# Stepwise editing of a nanobody against a PASTA domain-containing protein

The target was a PASTA domain-containing protein, of which the sequence below may represent a single domain. The binding site comprised a helical face, the edge of an adjacent strand and nearby loops.

Target: MYHGSVTLTEARNYLRSELLAVAAIVVPDQTPTVTQDVGPVGQGALSDESGPESVCTITVETGDPTTTPDPEAQIGFAAETLESRGWKVTVSEPAEGRHELTARRQGYDLTVSAQTTDWRLTLTGQTPYVDDL

Starting binder, a 120-residue nanobody (VHH): QVQLVESGGGLVQAGGSLRLSCAASGSIFSANTMGWYRQAPGKQREVVATSLSNGDTIYADSVKGRFTISRDNDKNTVDLQMNNLKPEDTADYYCRALLLRRGVPAESYWGQGTQVTVSS

Co-folded model of the target and the binder:
């Protein structure tokens, strides 16, 4: 397990590449789109801030608008893909048609979300907190 | 607890066929997904074919139309039929099972692998 000297820029690039790669595997005939790329954003702890650590948050969307949504199957395949790539995955109980998983790897956090009424698959990730860009 | 054992690998000429079989123990047929993966020397492991719990199958573009994944409940096996093999298919092939239970971390199982070599 290693994350000591990684810069925020390196973490952001890794996260973006991983999100795009996973999205392309899960929905292979579509080109994923980065819809959010926010950061650096500082740690928000009040009196207990440990210094100028920052994170980036990236969202990727993909999906085939010509198919009938099957969010349970999509989340299952996303879980398989992420686990095969070294992420620890937990699938949540569905709520109001939203199917979701969370995944963690070496301080990175990732959420995959799918809806019964929407063909889109959304992947949102966050880097670890790091000191530098 | 799940154990996976692959068989059926070997040396075959280009254009030939092989059938890989994955023998499973325990509760593999309660698994949410099963897949076949491969790893060529010096390359990253990649997905070849996936069988989902709802019966859907997904294939890598490089093998579509040539490979077929299937389950045999009577023999407790998951097979990969590989037709029209190409030298690029040369790799170690691994069977994989992923068990999902809501609210807890997923459990991932891998076989030990079987070697496929396709000669030109």

Numbering is sequential along each chain and follows no antibody scheme. In the starting model, the nanobody's CDR2 lay against target F77, its T33, Y37 and R96 gathered around target E80, and its CDR3 followed the target strand at V89 and V91.

All structures and changes in binding described here were predicted, and none was measured. Each step applied a pair of binder edits to the baseline, the best design up to that point.

## 1. R102Y and V104R

R102Y and V104R, both in CDR3, increased predicted affinity. Binder R102 had formed salt bridges with target E72 and E93. Tyrosine gave these up but lay along target V91, S92, E93 and P94, a stretch that may suit a flat ring. Position 104 only grazed the strand before and after, and binder T33 lost its hydrogen bond to target E80. Both edits were carried forward.

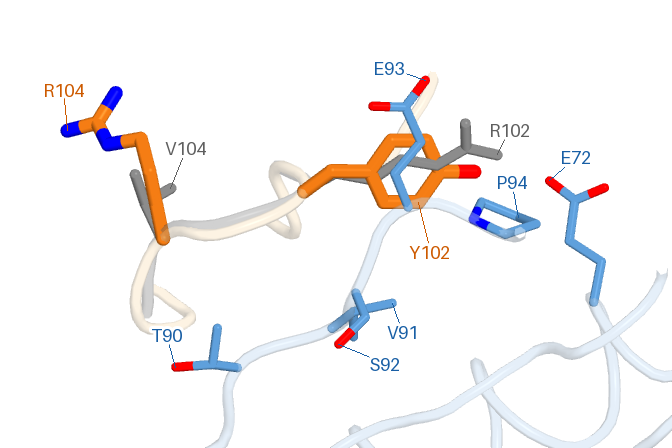
R102Y and V104R beside target E72 and T90–P94, with old side chains in gray, new ones in orange and target residues in blue. In every panel, a dashed line is a polar contact in that particular model; the text follows the consensus of the predictions, so the two can differ.

## 2. N32L and I58N

With N32L in CDR1 and I58N in CDR2, predicted binding was far weaker, and no reliable pose emerged. Binder N32 had made no persistent contact, whereas I58 had rested against target F77. The responsible edit could not be identified, and the baseline stood.

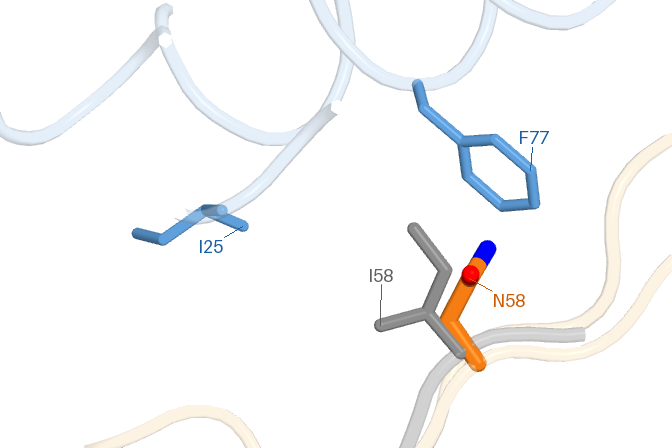
I58N near target I25 and F77, superposed on the baseline pose.

## 3. I58L and R101D

I58L in CDR2 and R101D in CDR3 strengthened the modelled interaction. Leucine kept the contact with target F77 and also reached P28. Binder position 101 went from brushing target V91 to making no lasting contact. Elsewhere, binder T33 regained its hydrogen bond to target E80, K64 formed a salt bridge with target D29, and W110 met target S84. The pair entered the baseline.

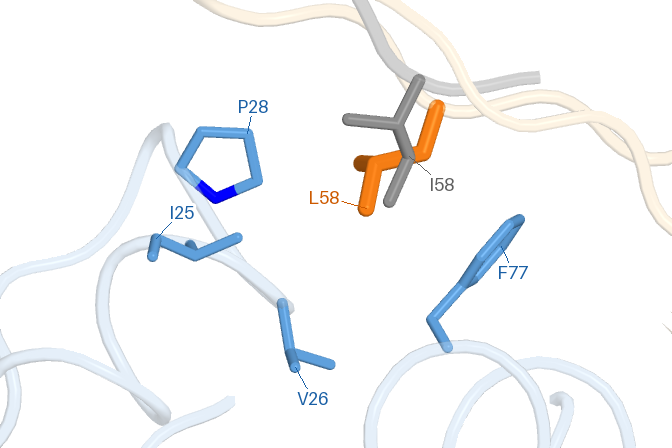
I58L beside target I25, V26, P28 and F77.

## 4. D56Y and R96H

After D56Y in CDR2 and R96H in CDR3, predicted affinity fell sharply, and the binder could not be placed with confidence. Binder D56 had touched target A73 while sitting near the like-charged D70. Binder R96 had contacted target E80, E83 and S84, with a salt bridge to E80. The shorter, mostly neutral histidine would probably not sustain that bridge. Neither edit was kept.

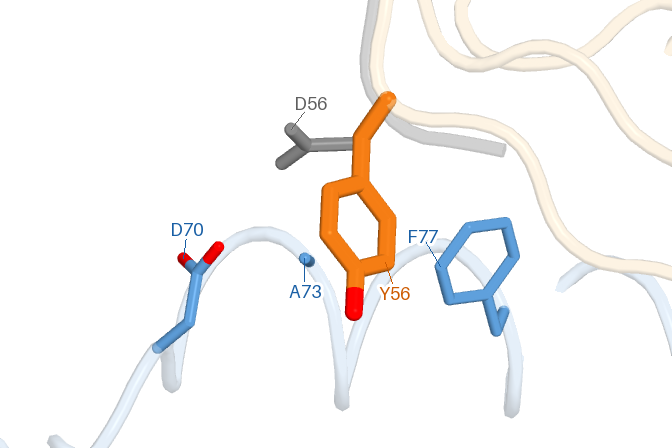
D56Y near target D70, A73 and F77, superposed on the baseline pose.

## 5. T57W and L100Q

The variant carrying T57W in CDR2 and L100Q in CDR3 was far inferior by the score, and its pose was uncertain. Binder T57 had only skimmed target F77, while L100 had covered target A79 and V91. A polar amide may suit that nonpolar patch poorly, although the bulky tryptophan could also have interfered. The baseline was retained.

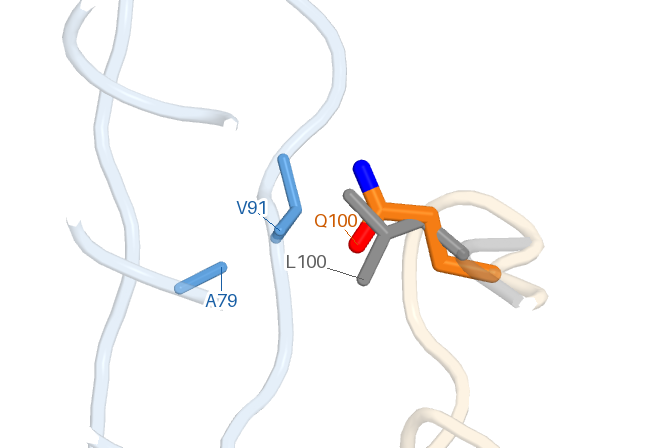
L100Q beside target A79 and V91.

## 6. L98F and A106V

L98F and A106V, both in CDR3, made the modelled interaction much weaker and left no dependable pose. Binder L98 had fitted against target A79, E80 and E83. Binder A106 had touched target E83 and V89, sharing a backbone hydrogen bond with the latter. Larger side chains may have crowded this junction of helix and strand. Both edits were dropped.

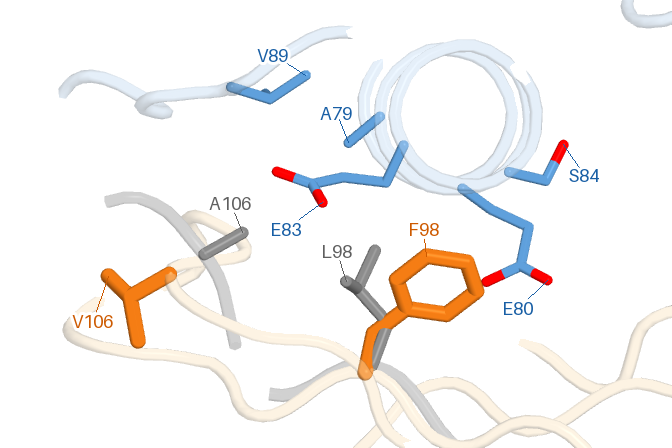
L98F and A106V near target A79, E80, E83, S84 and V89, superposed on the baseline pose.

## 7. L58F and R104E

With L58F in CDR2 and R104E in CDR3, predicted affinity was much lower. Phenylalanine still touched target F77 but lost the leucine's contact with P28. Binder position 104 remained marginal to target V89 and T90. Reversing its charge near an acidic surface may have been costly, but the contacts alone did little to explain so large a drop. The pair was discarded.

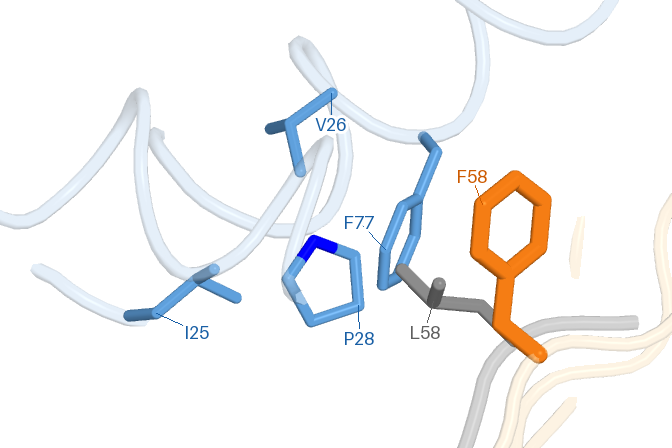
L58F beside target I25, V26, P28 and F77.

## 8. T33Y and R96A

T33Y in CDR1 and R96A in CDR3 greatly weakened predicted binding, and the binder adopted a different pose. Its T33 had hydrogen-bonded to target E80, and its R96 had formed a salt bridge with the same residue. Tyrosine instead touched target I25 and hydrogen-bonded to R85, while alanine made no sustained contact. Removing both partners of E80 probably released the original pose. The baseline did not change.

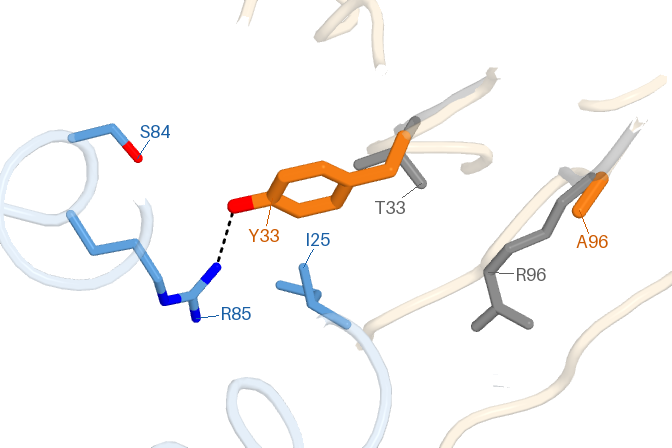
T33Y and R96A with target I25, S84 and R85, the baseline binder superposed on the variant's pose.

## 9. T50Y and L100K

For T50Y in CDR2 with L100K in CDR3, predicted affinity decreased steeply. Tyrosine touched target F77 and E80, as threonine had. Lysine retained target V91 but lost A79, and binder L58 slipped away from target P28. Either a charge on the nonpolar patch or extra bulk against the helix could have been responsible. Neither edit was adopted.

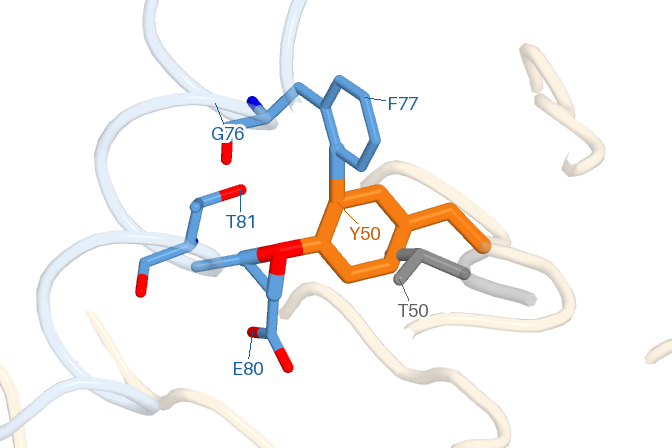
T50Y beside target G76, F77, E80 and T81.

## 10. L58N and S108G

L58N in CDR2 and S108G in CDR3 gave stronger predicted binding. Asparagine kept target F77 but lost P28, and position 108 stayed at the fringe of target E83. Binder Y37 gained a hydrogen bond to target S84, and R96 gained a salt bridge to target E83. Binder T50 and A106 lost contact with target E80 and E83, respectively.

Glycine may have let the binder settle differently against the helix. Asparagine at 58, also present in step 2, was evidently acceptable in this setting. Both edits joined the baseline.

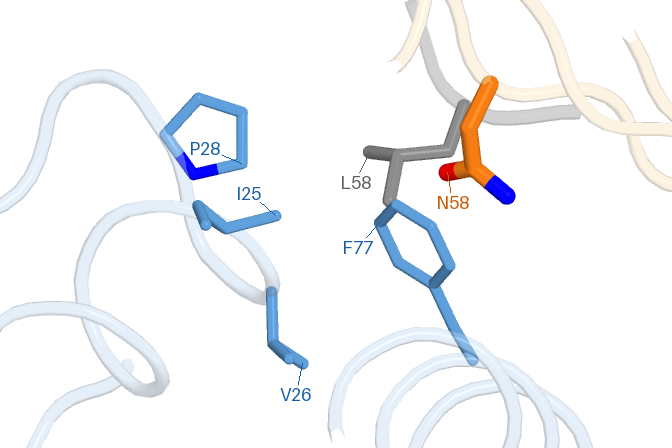
L58N beside target I25, V26, P28 and F77.

## 11. L98T and A106V

When L98T and A106V were made in CDR3, the modelled interaction became far weaker and the pose changed. Binder position 98 left target A79, E80 and E83 to hydrogen-bond with E10. Position 106 lost its backbone bond to target V89 and merely grazed V6. A106V was shared with step 6, suggesting little room for branching there, but L98 was replaced both times too. The edits were set aside.

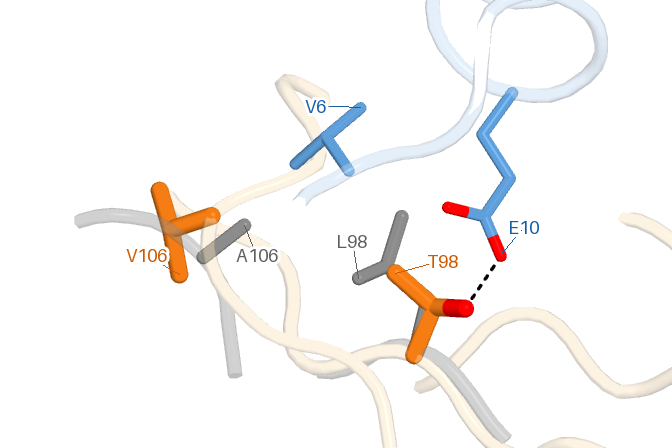
L98T and A106V with target V6 and E10, the baseline binder superposed on the variant's pose.

## 12. T33S and P105E

With T33S in CDR1 and P105E in CDR3, predicted affinity was higher. Serine preserved the hydrogen bond to target E80. Glutamate lay against target K88 as proline had, possibly adding charge attraction, although no salt bridge was seen. Binder N58 gained a hydrogen bond to the backbone of target I25, and T50 regained contact with target E80. This variant became the baseline.

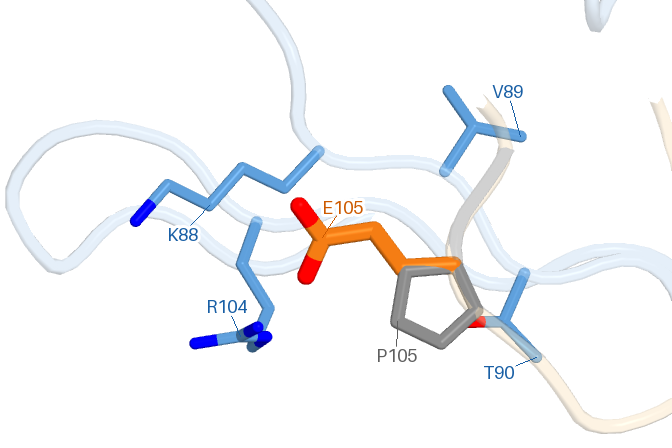
P105E beside target K88, V89, T90 and R104.

## 13. L98I and Y102H

L98I and Y102H in CDR3 lowered predicted affinity greatly, and no convincing pose was found. Isoleucine branches closer to the backbone than leucine and may have fitted poorly against target A79, E80 and E83. Histidine offered a smaller, more polar ring than tyrosine to target V91–P94. Neither edit was carried forward.

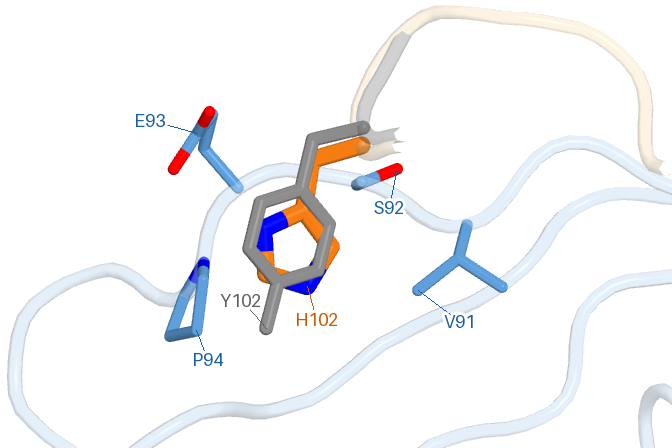
Y102H beside target V91, S92, E93 and P94.

## 14. N32L and L100I

N32L in CDR1 and L100I in CDR3 left predicted binding essentially unchanged. Leucine at 32 made a new contact with target G76, while isoleucine kept target V91 but lost A79. Binder T50 lost contact with target E80. Gains and losses may have cancelled. Both edits of step 2 had now been tolerated separately, implicating their combination or their context. The baseline stayed.

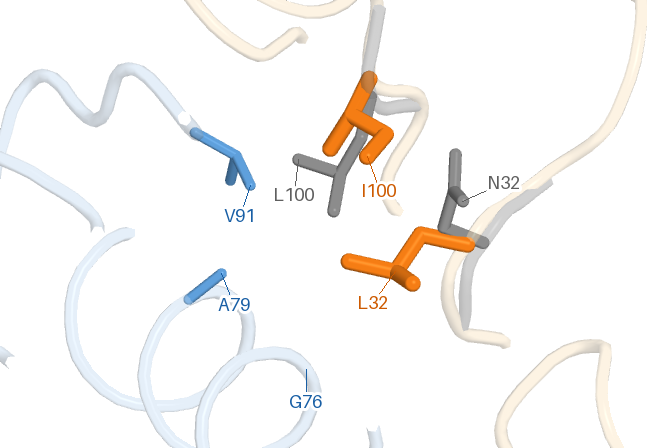
L100I and N32L near target G76, A79 and V91.

## 15. G103I and E105D

The variant with G103I and E105D in CDR3 was much inferior by the score and docked differently. Binder G103 had shared a backbone hydrogen bond with target V91, whereas isoleucine lay against target Y14, R105 and Y108. Aspartate lost the glutamate's contact with target K88. Replacing glycine may have prevented the backbone shape needed to pair with the strand. Both edits were rejected.

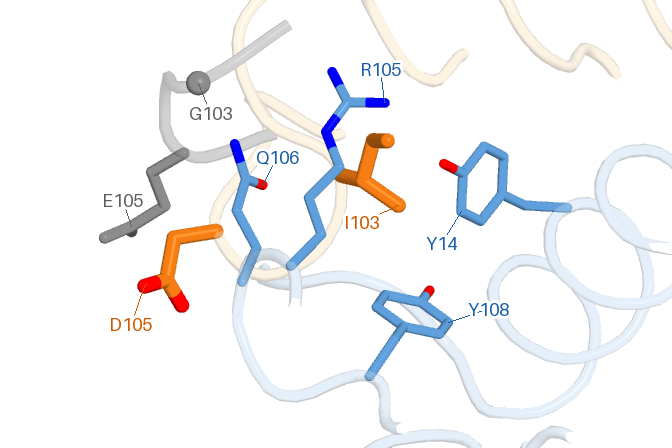
G103I and E105D with target Y14, R105, Q106 and Y108, the baseline binder superposed on the variant's pose.

## 16. Y102R and E105P

Y102R and E105P restored two starting residues in CDR3, and predicted binding was far weaker, with no trustworthy pose. The edits removed the ring along target V91–P94 and the glutamate beside target K88. Both restored residues had contacted the target in the starting model, so their effect probably depended on the intervening edits. The baseline was kept.

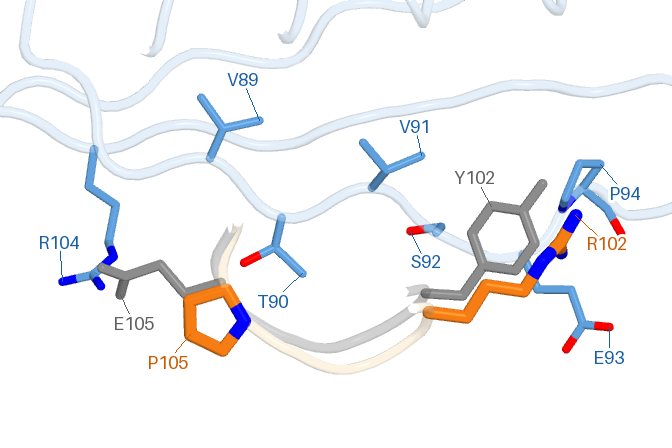
Y102R and E105P near target V89–P94 and R104, superposed on the baseline pose.

## 17. R104N and G108N

Following R104N and G108N in CDR3, predicted affinity decreased greatly. Binder position 104 remained peripheral. Binder G108 had by now formed a backbone hydrogen bond to target E83, and asparagine also bonded to that residue. However, binder S33 and Y37 lost their hydrogen bonds to target E80 and S84, respectively, and T50 lost contact with target F77. The added side chain at 108 may have shifted the binder along the helix. Neither edit was retained.

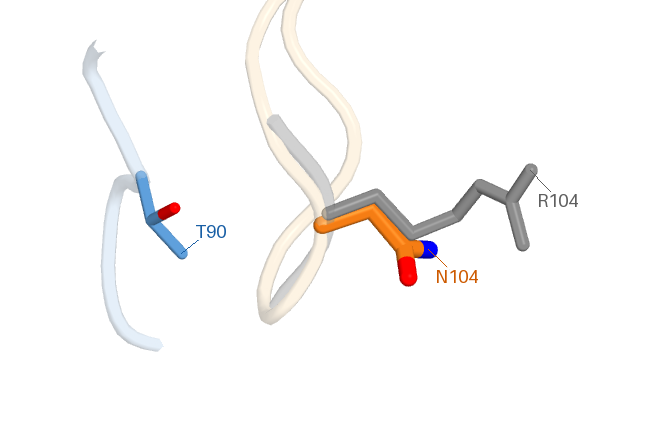
R104N beside target T90.

## 18. T50I and T57M

With T50I and T57M in CDR2, the modelled interaction was about as strong as before. Isoleucine kept the contacts with target F77 and E80, suggesting that the threonine hydroxyl was dispensable. Methionine, like its predecessor, scarcely reached target F77. Binder V47 gained a contact with target I25, but the baseline was not replaced.

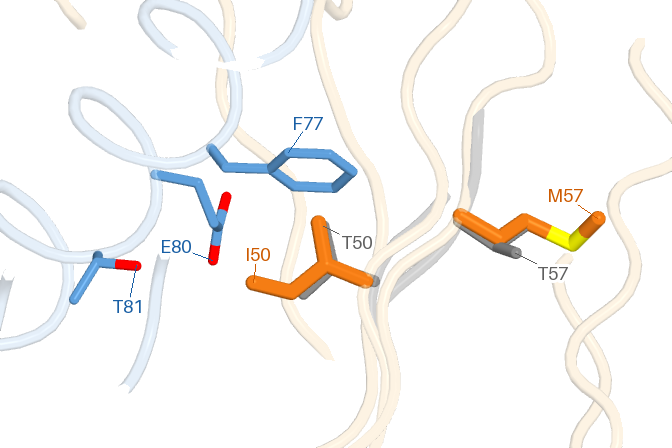
T50I and T57M near target F77, E80 and T81.

## The resulting design

The best design was that of step 12, which differed from the start by T33S, I58N, R101D, R102Y, V104R, P105E and S108G. Its predicted binding was far stronger than that of the starting nanobody, and its interface was modelled with confidence.

Final binder: QVQLVESGGGLVQAGGSLRLSCAASGSIFSANSMGWYRQAPGKQREVVATSLSNGDTNYADSVKGRFTISRDNDKNTVDLQMNNLKPEDTADYYCRALLLDYGREAEGYWGQGTQVTVSS

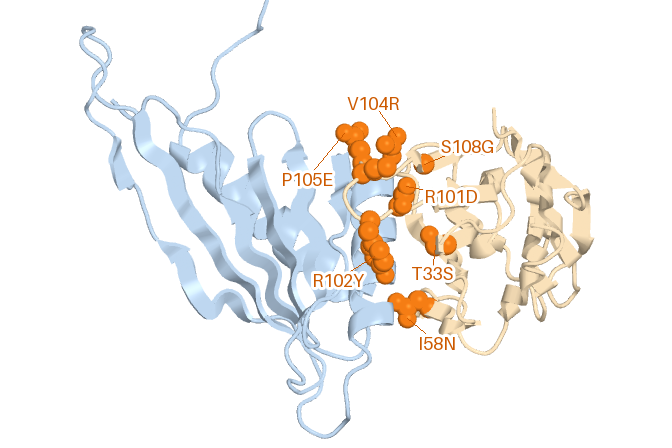
The whole final complex, with the target in pale blue, the binder in pale orange and side chains that differ from the start as orange spheres.

## What the predictions favored

Because edits came in pairs, preferences at single positions remain inferences. At target E80, E83 and S84, the predictions favored polar binder partners: a small hydroxyl side chain at 33, tyrosine at 37, arginine at 96 and glycine at 108. Around target F77, they favored modest side chains, with threonine or isoleucine at 50, the unedited L52, and an asparagine at 58 that reached the backbone of target I25 and V26.

Between helix and strand, the favored binder residues were leucine at 98 and an aliphatic residue at 100. Small residues, G103 and A106, accompanied backbone pairing with target V91 and V89. Tyrosine at 102 suited target V91–P94, and glutamate at 105 suited target K88. Arginine at 104 was part of the favored design despite little direct contact.

The predictions disfavored variants that replaced binder R96 or L98, enlarged 103, 106 or 108, put aromatic rings at 33, 50 or 58, or placed a polar or charged side chain at 100.